# Side-chain replacements in a nanobody against a bacterial helical backbone metal receptor

The target was a bacterial helical backbone metal receptor, possibly a single domain of it: KENLITPNPKLRACYLIWKDPYMTVGADTFIHDMLSHCGFENVFGNQLRYPVITVDDIRKANPSHLFLSSEPYPFSEKHIEALQKEFPITNIQFV

The starting binder was a 113-residue nanobody: QVQLQESGGGLVQPGGSLRLSCAASGTTAILYIMGWYRQAPGKERELVASITYTGSPYYAESVEGRFTISRDNVKNTLYLQMNSLKPEDTAMYYCRDFDRGSWGQGTQVTVSS

In silico complex, binder last:
Amino acid sequence: KENLITPNPKLRACYLIWKDPYMTVGADTFIHDMLSHCGFENVFGNQLRYPVITVDDIRKANPSHLFLSSEPYPFSEKHIEALQKEFPITNIQFV
Amino acid sequence: QVQLQESGGGLVQPGGSLRLSCAASGTTAILYIMGWYRQAPGKERELVASITYTGSPYYAESVEGRFTISRDNVKNTLYLQMNSLKPEDTAMYYCRDFDRGSWGQGTQVTVSS
């Protein structure tokens, strides 16, 4: 009899591409597909295009990883510092 | 699918001004984020400025205060007003649609003393 194989949960990620306001990526974007290829679940993958989000939206989605773009908005070390204060246990990286 | 055509480049003296345009065609979809990049001979292509559909801009430190990015969403056209031009601004300037990764063919800006 066949067994049902349940895959392990992927690591959950949010990818930021803009600041003031923060903008992320939805399911119909290249970056979403890239996250999936690298083994991440996009926590905003239920949205399309480039939604505007807040810190509270990110907190509610509770990603384990927060990726910060080099383009079209080049995030810097000061942005990591600010976000790490908001998300102390989140892995925050430049990409 | 999206086609980007830059124009407005040319030869200008230091301290002069140019206005670049980039017309987008081949789609009715919203181009959410667009930008200007430049590449000088022997250098890597670099981001100059970018702008969201709602008009929120970003500028590279080297051009802030001298260049202004803008867009006309009705005409689907991106602009770069370049003032106080310096020889270091000499480069091929490219328009980019960030979402699709599309590039225009480029327009040459030469600032010569």

All structures and binding outcomes here were computed, and none was measured. Numbering runs sequentially along each chain and follows no antibody scheme.

The nanobody sat on target loops. In CDR1, Tyr32 lay against target Arg49 and Tyr50, and Ile33 against target Ile17 and Pro72. In CDR2, Ser50, Thr52, Ser56 and Tyr58 surrounded target Trp18. Ser50 hydrogen-bonded to the target's Pro72 backbone, Ser56 bonded to its Trp18 and Asp20 backbone, and Tyr58 reached its Tyr73 and Pro74.

In CDR3, Arg96 formed a salt bridge with target Glu71, Phe98 covered target Glu71 and Pro72, and Asp99 engaged target Arg49 and Tyr50. From the framework, Tyr37 hydrogen-bonded to target Glu71 and Leu47 met target Pro74. Each variant was compared with its parent, the best design so far.

## 1. Pro57 and Asp99

With leucine in place of Pro57 and threonine in place of Asp99, the binder was predicted to hold the target far more loosely than the parent did. No reliable pose emerged. Neutral threonine could not reproduce aspartate's salt bridge to target Arg49, a plausible cause, although losing the proline that grazed target Trp18 may also have mattered.

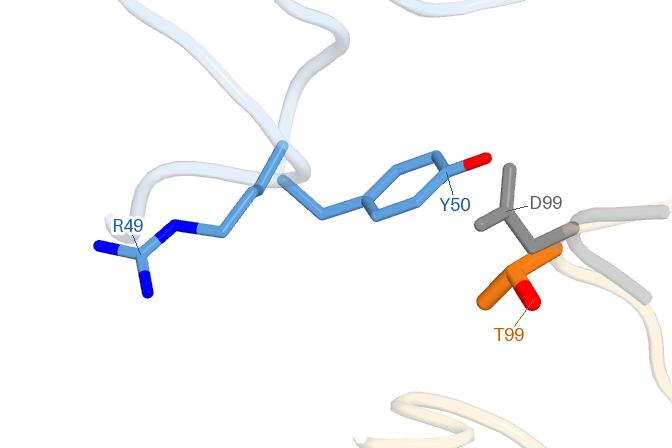
Threonine (orange) in place of Asp99 (gray), with target Arg49 and Tyr50 (blue). Each close-up shows one of several predicted models, with close polar atoms joined by dashes; a bond that most other predictions lack is treated as absent in the text.

## 2. Phe98

Our model estimated that serine in place of Phe98 greatly diminished binding. The ring had rested on target Glu71 and Pro72, and the variant could not be placed with confidence. Small, polar serine probably left that surface uncovered.

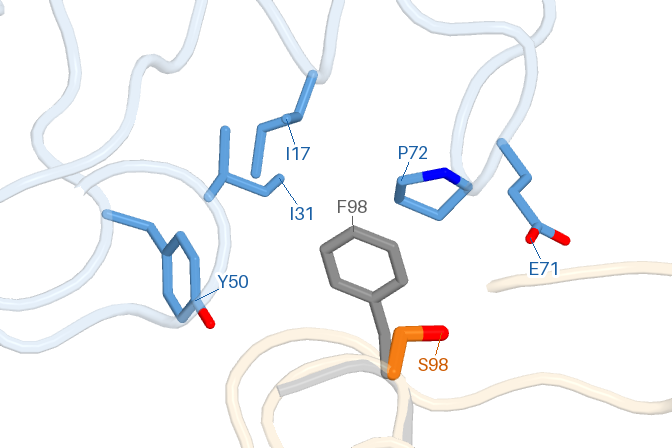
Serine in place of Phe98, overlaid on the parent's pose near target Ile31, Glu71 and Pro72.

## 3. Ser56

Given asparagine in place of Ser56, the variant was expected to roughly equal the parent in binding. Asparagine still touched target Trp18 but lost serine's hydrogen bonds, while binder Tyr37 settled against target Glu71. Those bonds seemed dispensable or compensated for. The parent was retained.

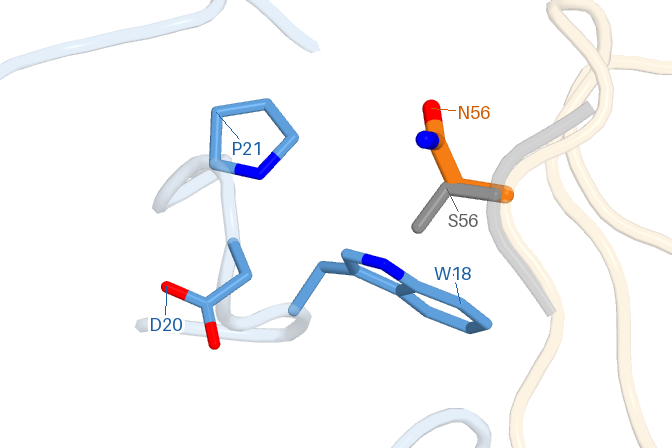
Asparagine in place of Ser56, with target Trp18, Asp20 and Pro21.

## 4. Phe98

With valine in place of Phe98, predicted binding went down sharply. No trustworthy pose remained. Hydrophobicity alone appeared insufficient, perhaps because short, branched valine could not span target Glu71 and Pro72 as the ring had.

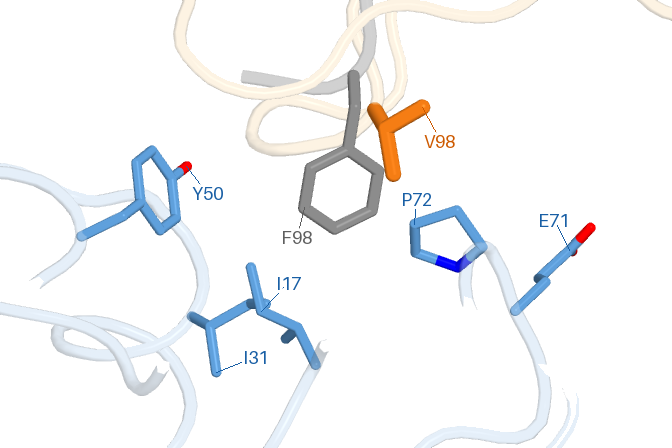
Valine in place of Phe98, with target Ile31, Glu71 and Pro72.

## 5. Ser50

Alanine in place of Ser50 rendered the modelled binder less potent. Contact with target Trp18 survived here, but the hydrogen bond to the target's Pro72 backbone vanished, and binder Ser56 no longer nestled against Trp18. The hydroxyl probably helped seat CDR2.

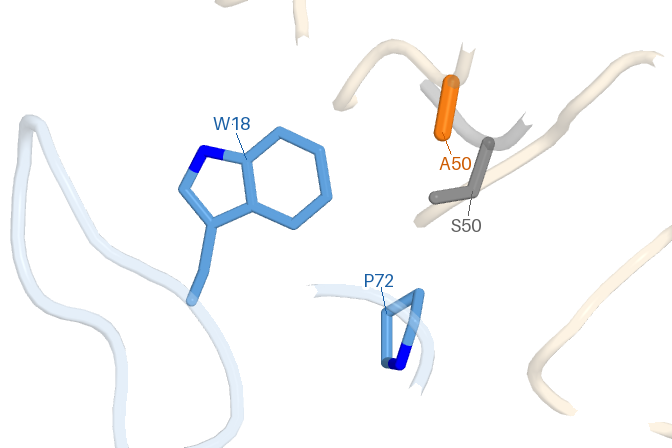
Alanine in place of Ser50, with target Trp18 and Pro72.

## 6. Tyr32

With alanine in place of Tyr32, the binder was predicted to hold on more loosely. Alanine touched target Tyr50 but no longer reached Arg49, and binder Asp99 lost its hydrogen bond to that tyrosine. A new backbone hydrogen bond from binder Ile30 to target Arg49 apparently could not make up for the ring.

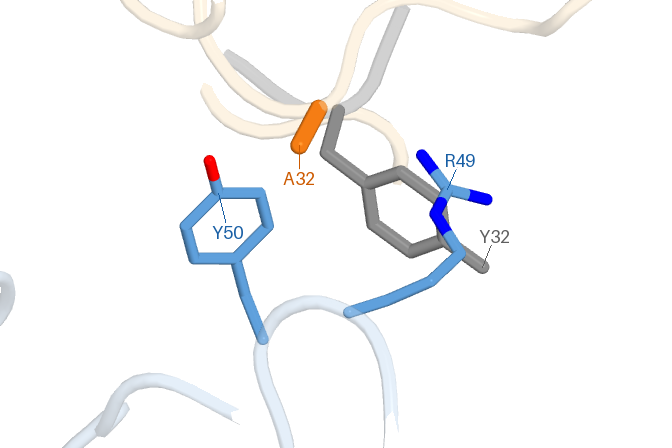
Alanine in place of Tyr32, with target Arg49 and Tyr50.

## 7. Tyr32 and Ser56

Our model estimated that phenylalanine in place of Tyr32, with asparagine in place of Ser56, greatly diminished binding. The pose was uncertain. Since the asparagine alone had been tolerated, suspicion fell on the missing tyrosine hydroxyl near target Arg49 and Tyr50, or on the combination.

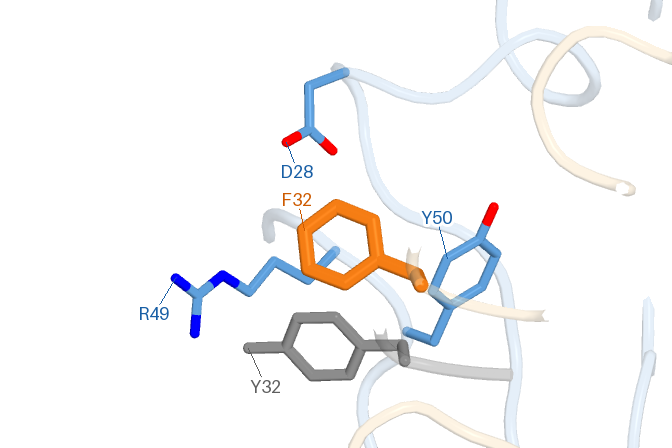
Phenylalanine in place of Tyr32, with target Asp28, Arg49 and Tyr50.

## 8. Ser50 and Ser56

Given threonine in place of Ser50 and lysine in place of Ser56, the variant was expected to fall far short of the parent. It found no dependable placement. Either larger side chain might have crowded target Trp18, which both serines had touched.

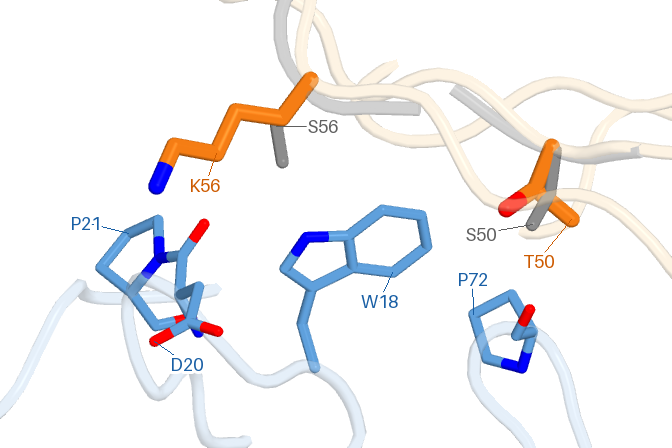
Threonine and lysine in place of Ser50 and Ser56, overlaid on the parent's pose near target Trp18, Asp20 and Pro72.

## 9. Tyr58

With lysine in place of Tyr58, computed binding dropped steeply. No convincing complex formed. A flexible, charged chain was probably a poor substitute for a ring lying against target Trp18, Tyr73 and Pro74.

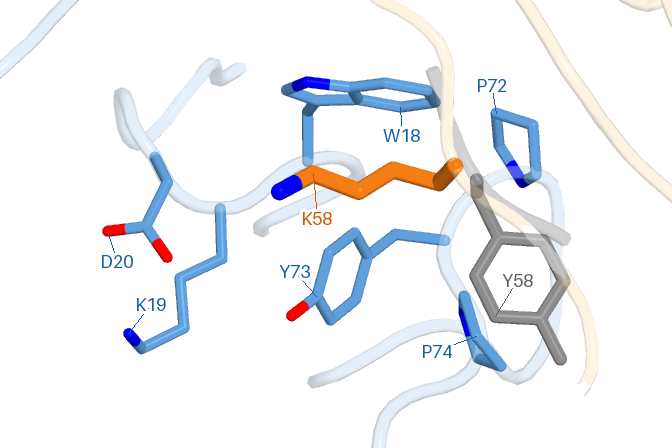
Lysine in place of Tyr58, with target Trp18, Tyr73 and Pro74.

## 10. Tyr32 and Ser50

Leucine in place of Tyr32 and glycine in place of Ser50 rendered the modelled binder far less potent. Its pose was unresolved. The pair removed both the ring against target Arg49 and Tyr50 and the hydroxyl bonded to target Pro72, so either loss could have contributed.

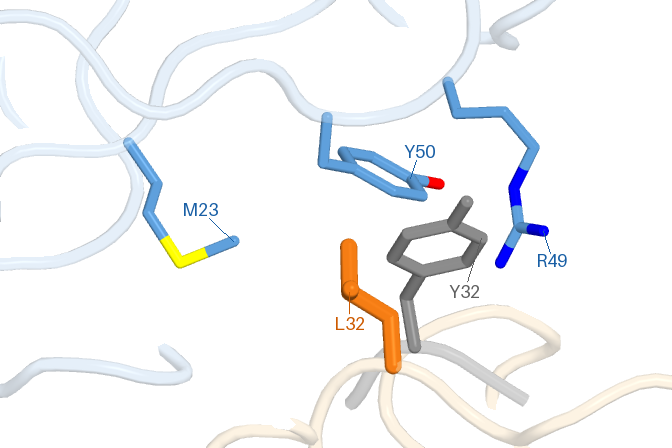
Leucine in place of Tyr32, with target Met23, Arg49 and Tyr50.

## 11. Tyr58

With asparagine in place of Tyr58, the binder's predicted hold was looser than the parent's. Asparagine still reached target Trp18, Tyr73 and Pro74, but a small polar amide presumably complemented those rings less well.

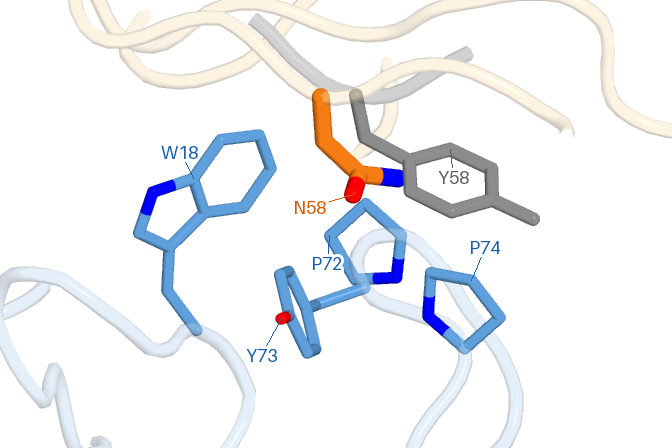
Asparagine in place of Tyr58, with target Trp18, Tyr73 and Pro74.

## 12. Ala29 and Met34

Our model estimated that glutamate in place of Ala29, with leucine in place of Met34, boosted binding. Neither CDR1 position touched the target consistently before or after, so direct contacts did not explain the gain, and neither replacement could be credited alone. This variant became the parent.

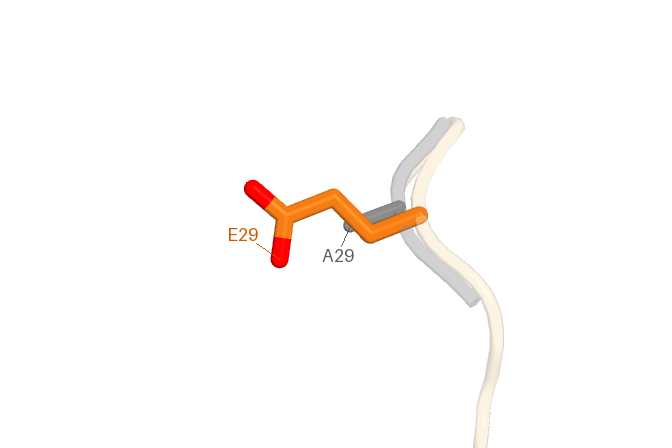
Glutamate in place of Ala29, with no target residue close enough to draw.

## 13. Ile51

Given leucine in place of Ile51, the variant was expected to roughly match its parent. Both similarly sized side chains only brushed target Trp18, while binder Ile33 shifted from target Trp18 to Tyr50. The replacement was not kept.

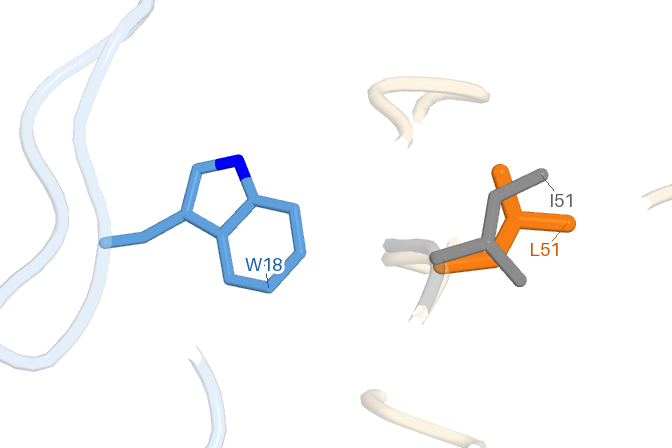
Leucine in place of Ile51, with target Trp18.

## 14. Thr52

With isoleucine in place of Thr52, predicted binding went up. Both residues lay against target Trp18 and Met23, but a wholly nonpolar side chain probably suited that hydrophobic patch better. Binder Ile33 moved from target Trp18 to Tyr50, and binder Ser56 eased away from Trp18 while keeping its hydrogen bond. This variant became the parent.

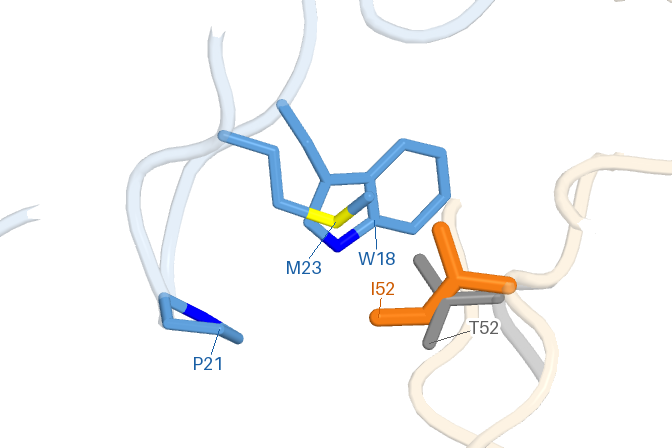
Isoleucine in place of Thr52, with target Trp18, Pro21 and Met23.

## 15. Tyr58

Serine in place of Tyr58 rendered the modelled binder less potent. It kept target Trp18 and Tyr73 but lost Pro74, and binder Ser56 lost its hydrogen bond to Trp18. Serine seemed too short to cover the patch.

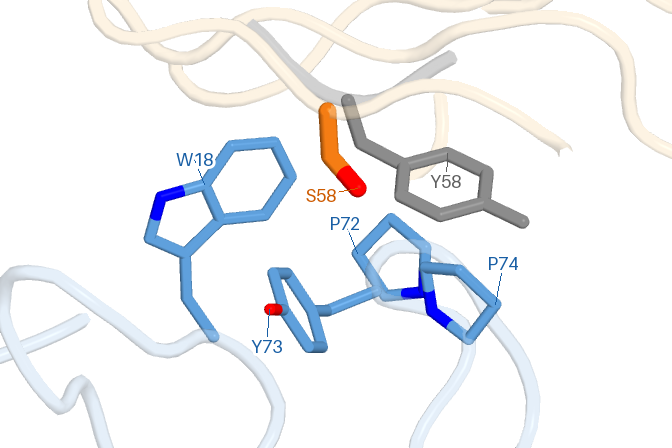
Serine in place of Tyr58, with target Trp18, Tyr73 and Pro74.

## 16. Ile33 and Tyr53

With leucine in place of both Ile33 and Tyr53, the binder was predicted to grip more loosely. Leu33 kept target Tyr50 and Pro72 and added Ile17, whereas Leu53 gave up faint contact with target Met23 and Val52. Binder Ser56 also lost its hydrogen bond to target Trp18. The losses may have outweighed the added contact.

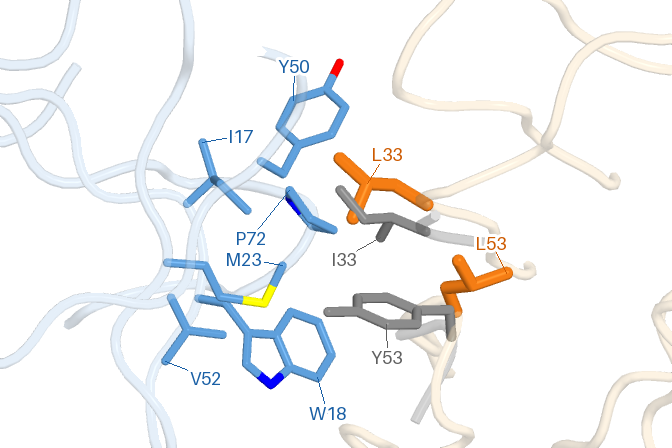
Leucines in place of Ile33 and Tyr53, with target Ile17, Met23, Tyr50, Val52 and Pro72.

## 17. Ser50

Our model estimated that isoleucine in place of Ser50 greatly diminished binding. It still touched target Trp18 and Pro72 but could not make the backbone hydrogen bond. Binder Tyr37 lost its bond to target Glu71, and binder Leu47 left target Pro74. Binder Ile33 traded target Tyr50 for Met23, and binder Ile52 gained target Pro21, suggesting that the added bulk displaced the interface.

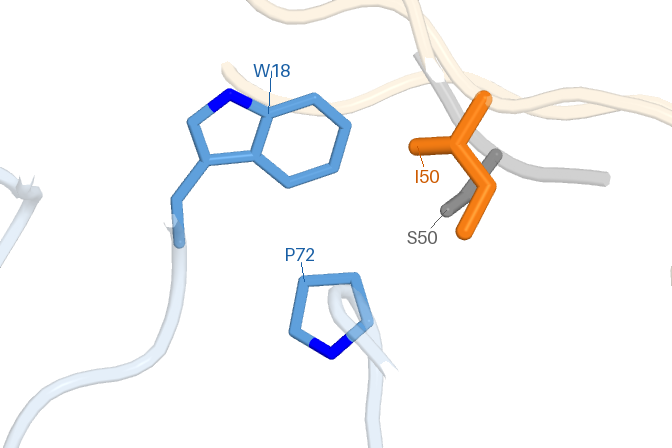
Isoleucine in place of Ser50, with target Trp18 and Pro72.

## 18. Tyr58 and Phe98

Given phenylalanine in place of Tyr58 and isoleucine in place of Phe98, the variant was expected to fall far below the parent. Phe58 preserved tyrosine's contacts, but Ile98 kept only target Pro72, losing Ile31 and Glu71. Binder Leu47 also left target Pro74. Position 98 was the likelier cause, although the replacements were not separated.

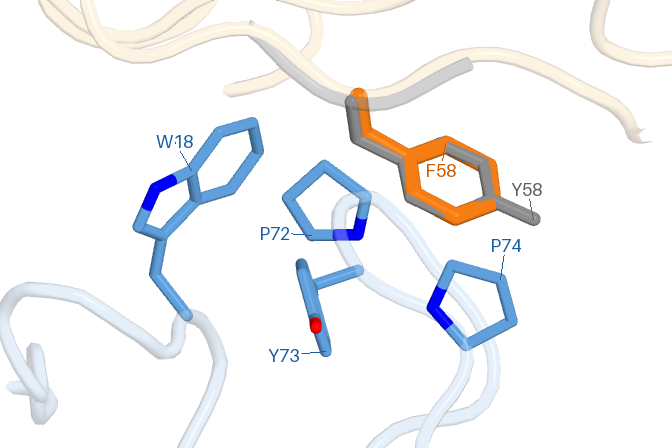
Phenylalanine in place of Tyr58, with target Trp18, Tyr73 and Pro74.

## 19. Tyr53 and Pro57

With serine in place of Tyr53 and lysine in place of Pro57, computed binding fell sharply. Ser53 lost light contact with target Met23 and Val52. Lys57 skimmed target Trp18 as proline had, and binder Ser56 settled back against that ring. These small changes did not explain so large a drop.

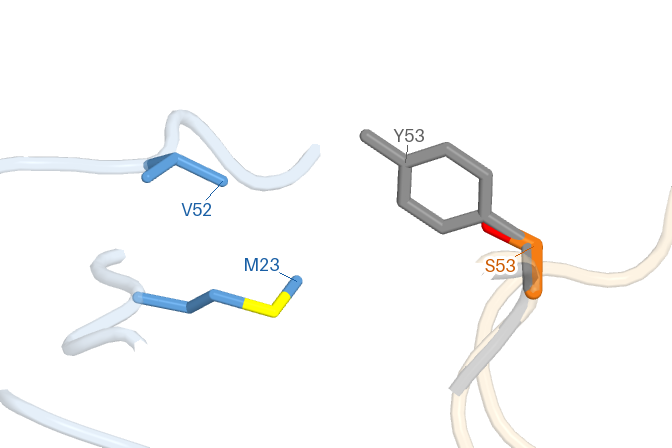
Serine in place of Tyr53, with target Met23 and Val52.

## The final design and what the target favors

The best design was variant 14, with glutamate in place of Ala29, leucine in place of Met34 and isoleucine in place of Thr52. It was predicted to bind far better than the starting design, and its interface was modelled with confidence.

Final sequence: QVQLQESGGGLVQPGGSLRLSCAASGTTEILYILGWYRQAPGKERELVASIIYTGSPYYAESVEGRFTISRDNVKNTLYLQMNSLKPEDTAMYYCRDFDRGSWGQGTQVTVSS

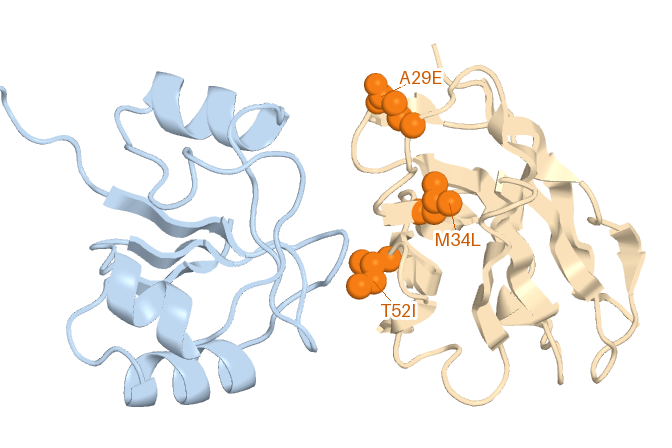
The final complex, with the target pale blue, the binder pale orange and the replaced side chains as orange spheres.

Around target Trp18, the predictions favored a small hydrogen-bonding serine at binder position 50, nonpolar isoleucine at 52 and an aromatic ring at 58. They also favored binder Phe98 over target Ile31, Glu71 and Pro72, and binder Tyr32 against target Arg49 and Tyr50. The salt bridges from binder Arg96 and Asp99 remained in the final design, as did the framework contacts of Tyr37 and Leu47, though none was tested alone. Binder Glu29 and Leu34 were favored as a pair despite lacking steady contacts.

On the binder, the predictions tolerated Asn56 or Leu51 individually. They argued against giving up the rings at 32, 58 and 98, removing the hydroxyl or adding bulk at 50, and, less certainly because they changed only in pairs, disturbing Tyr53, Pro57 or Asp99.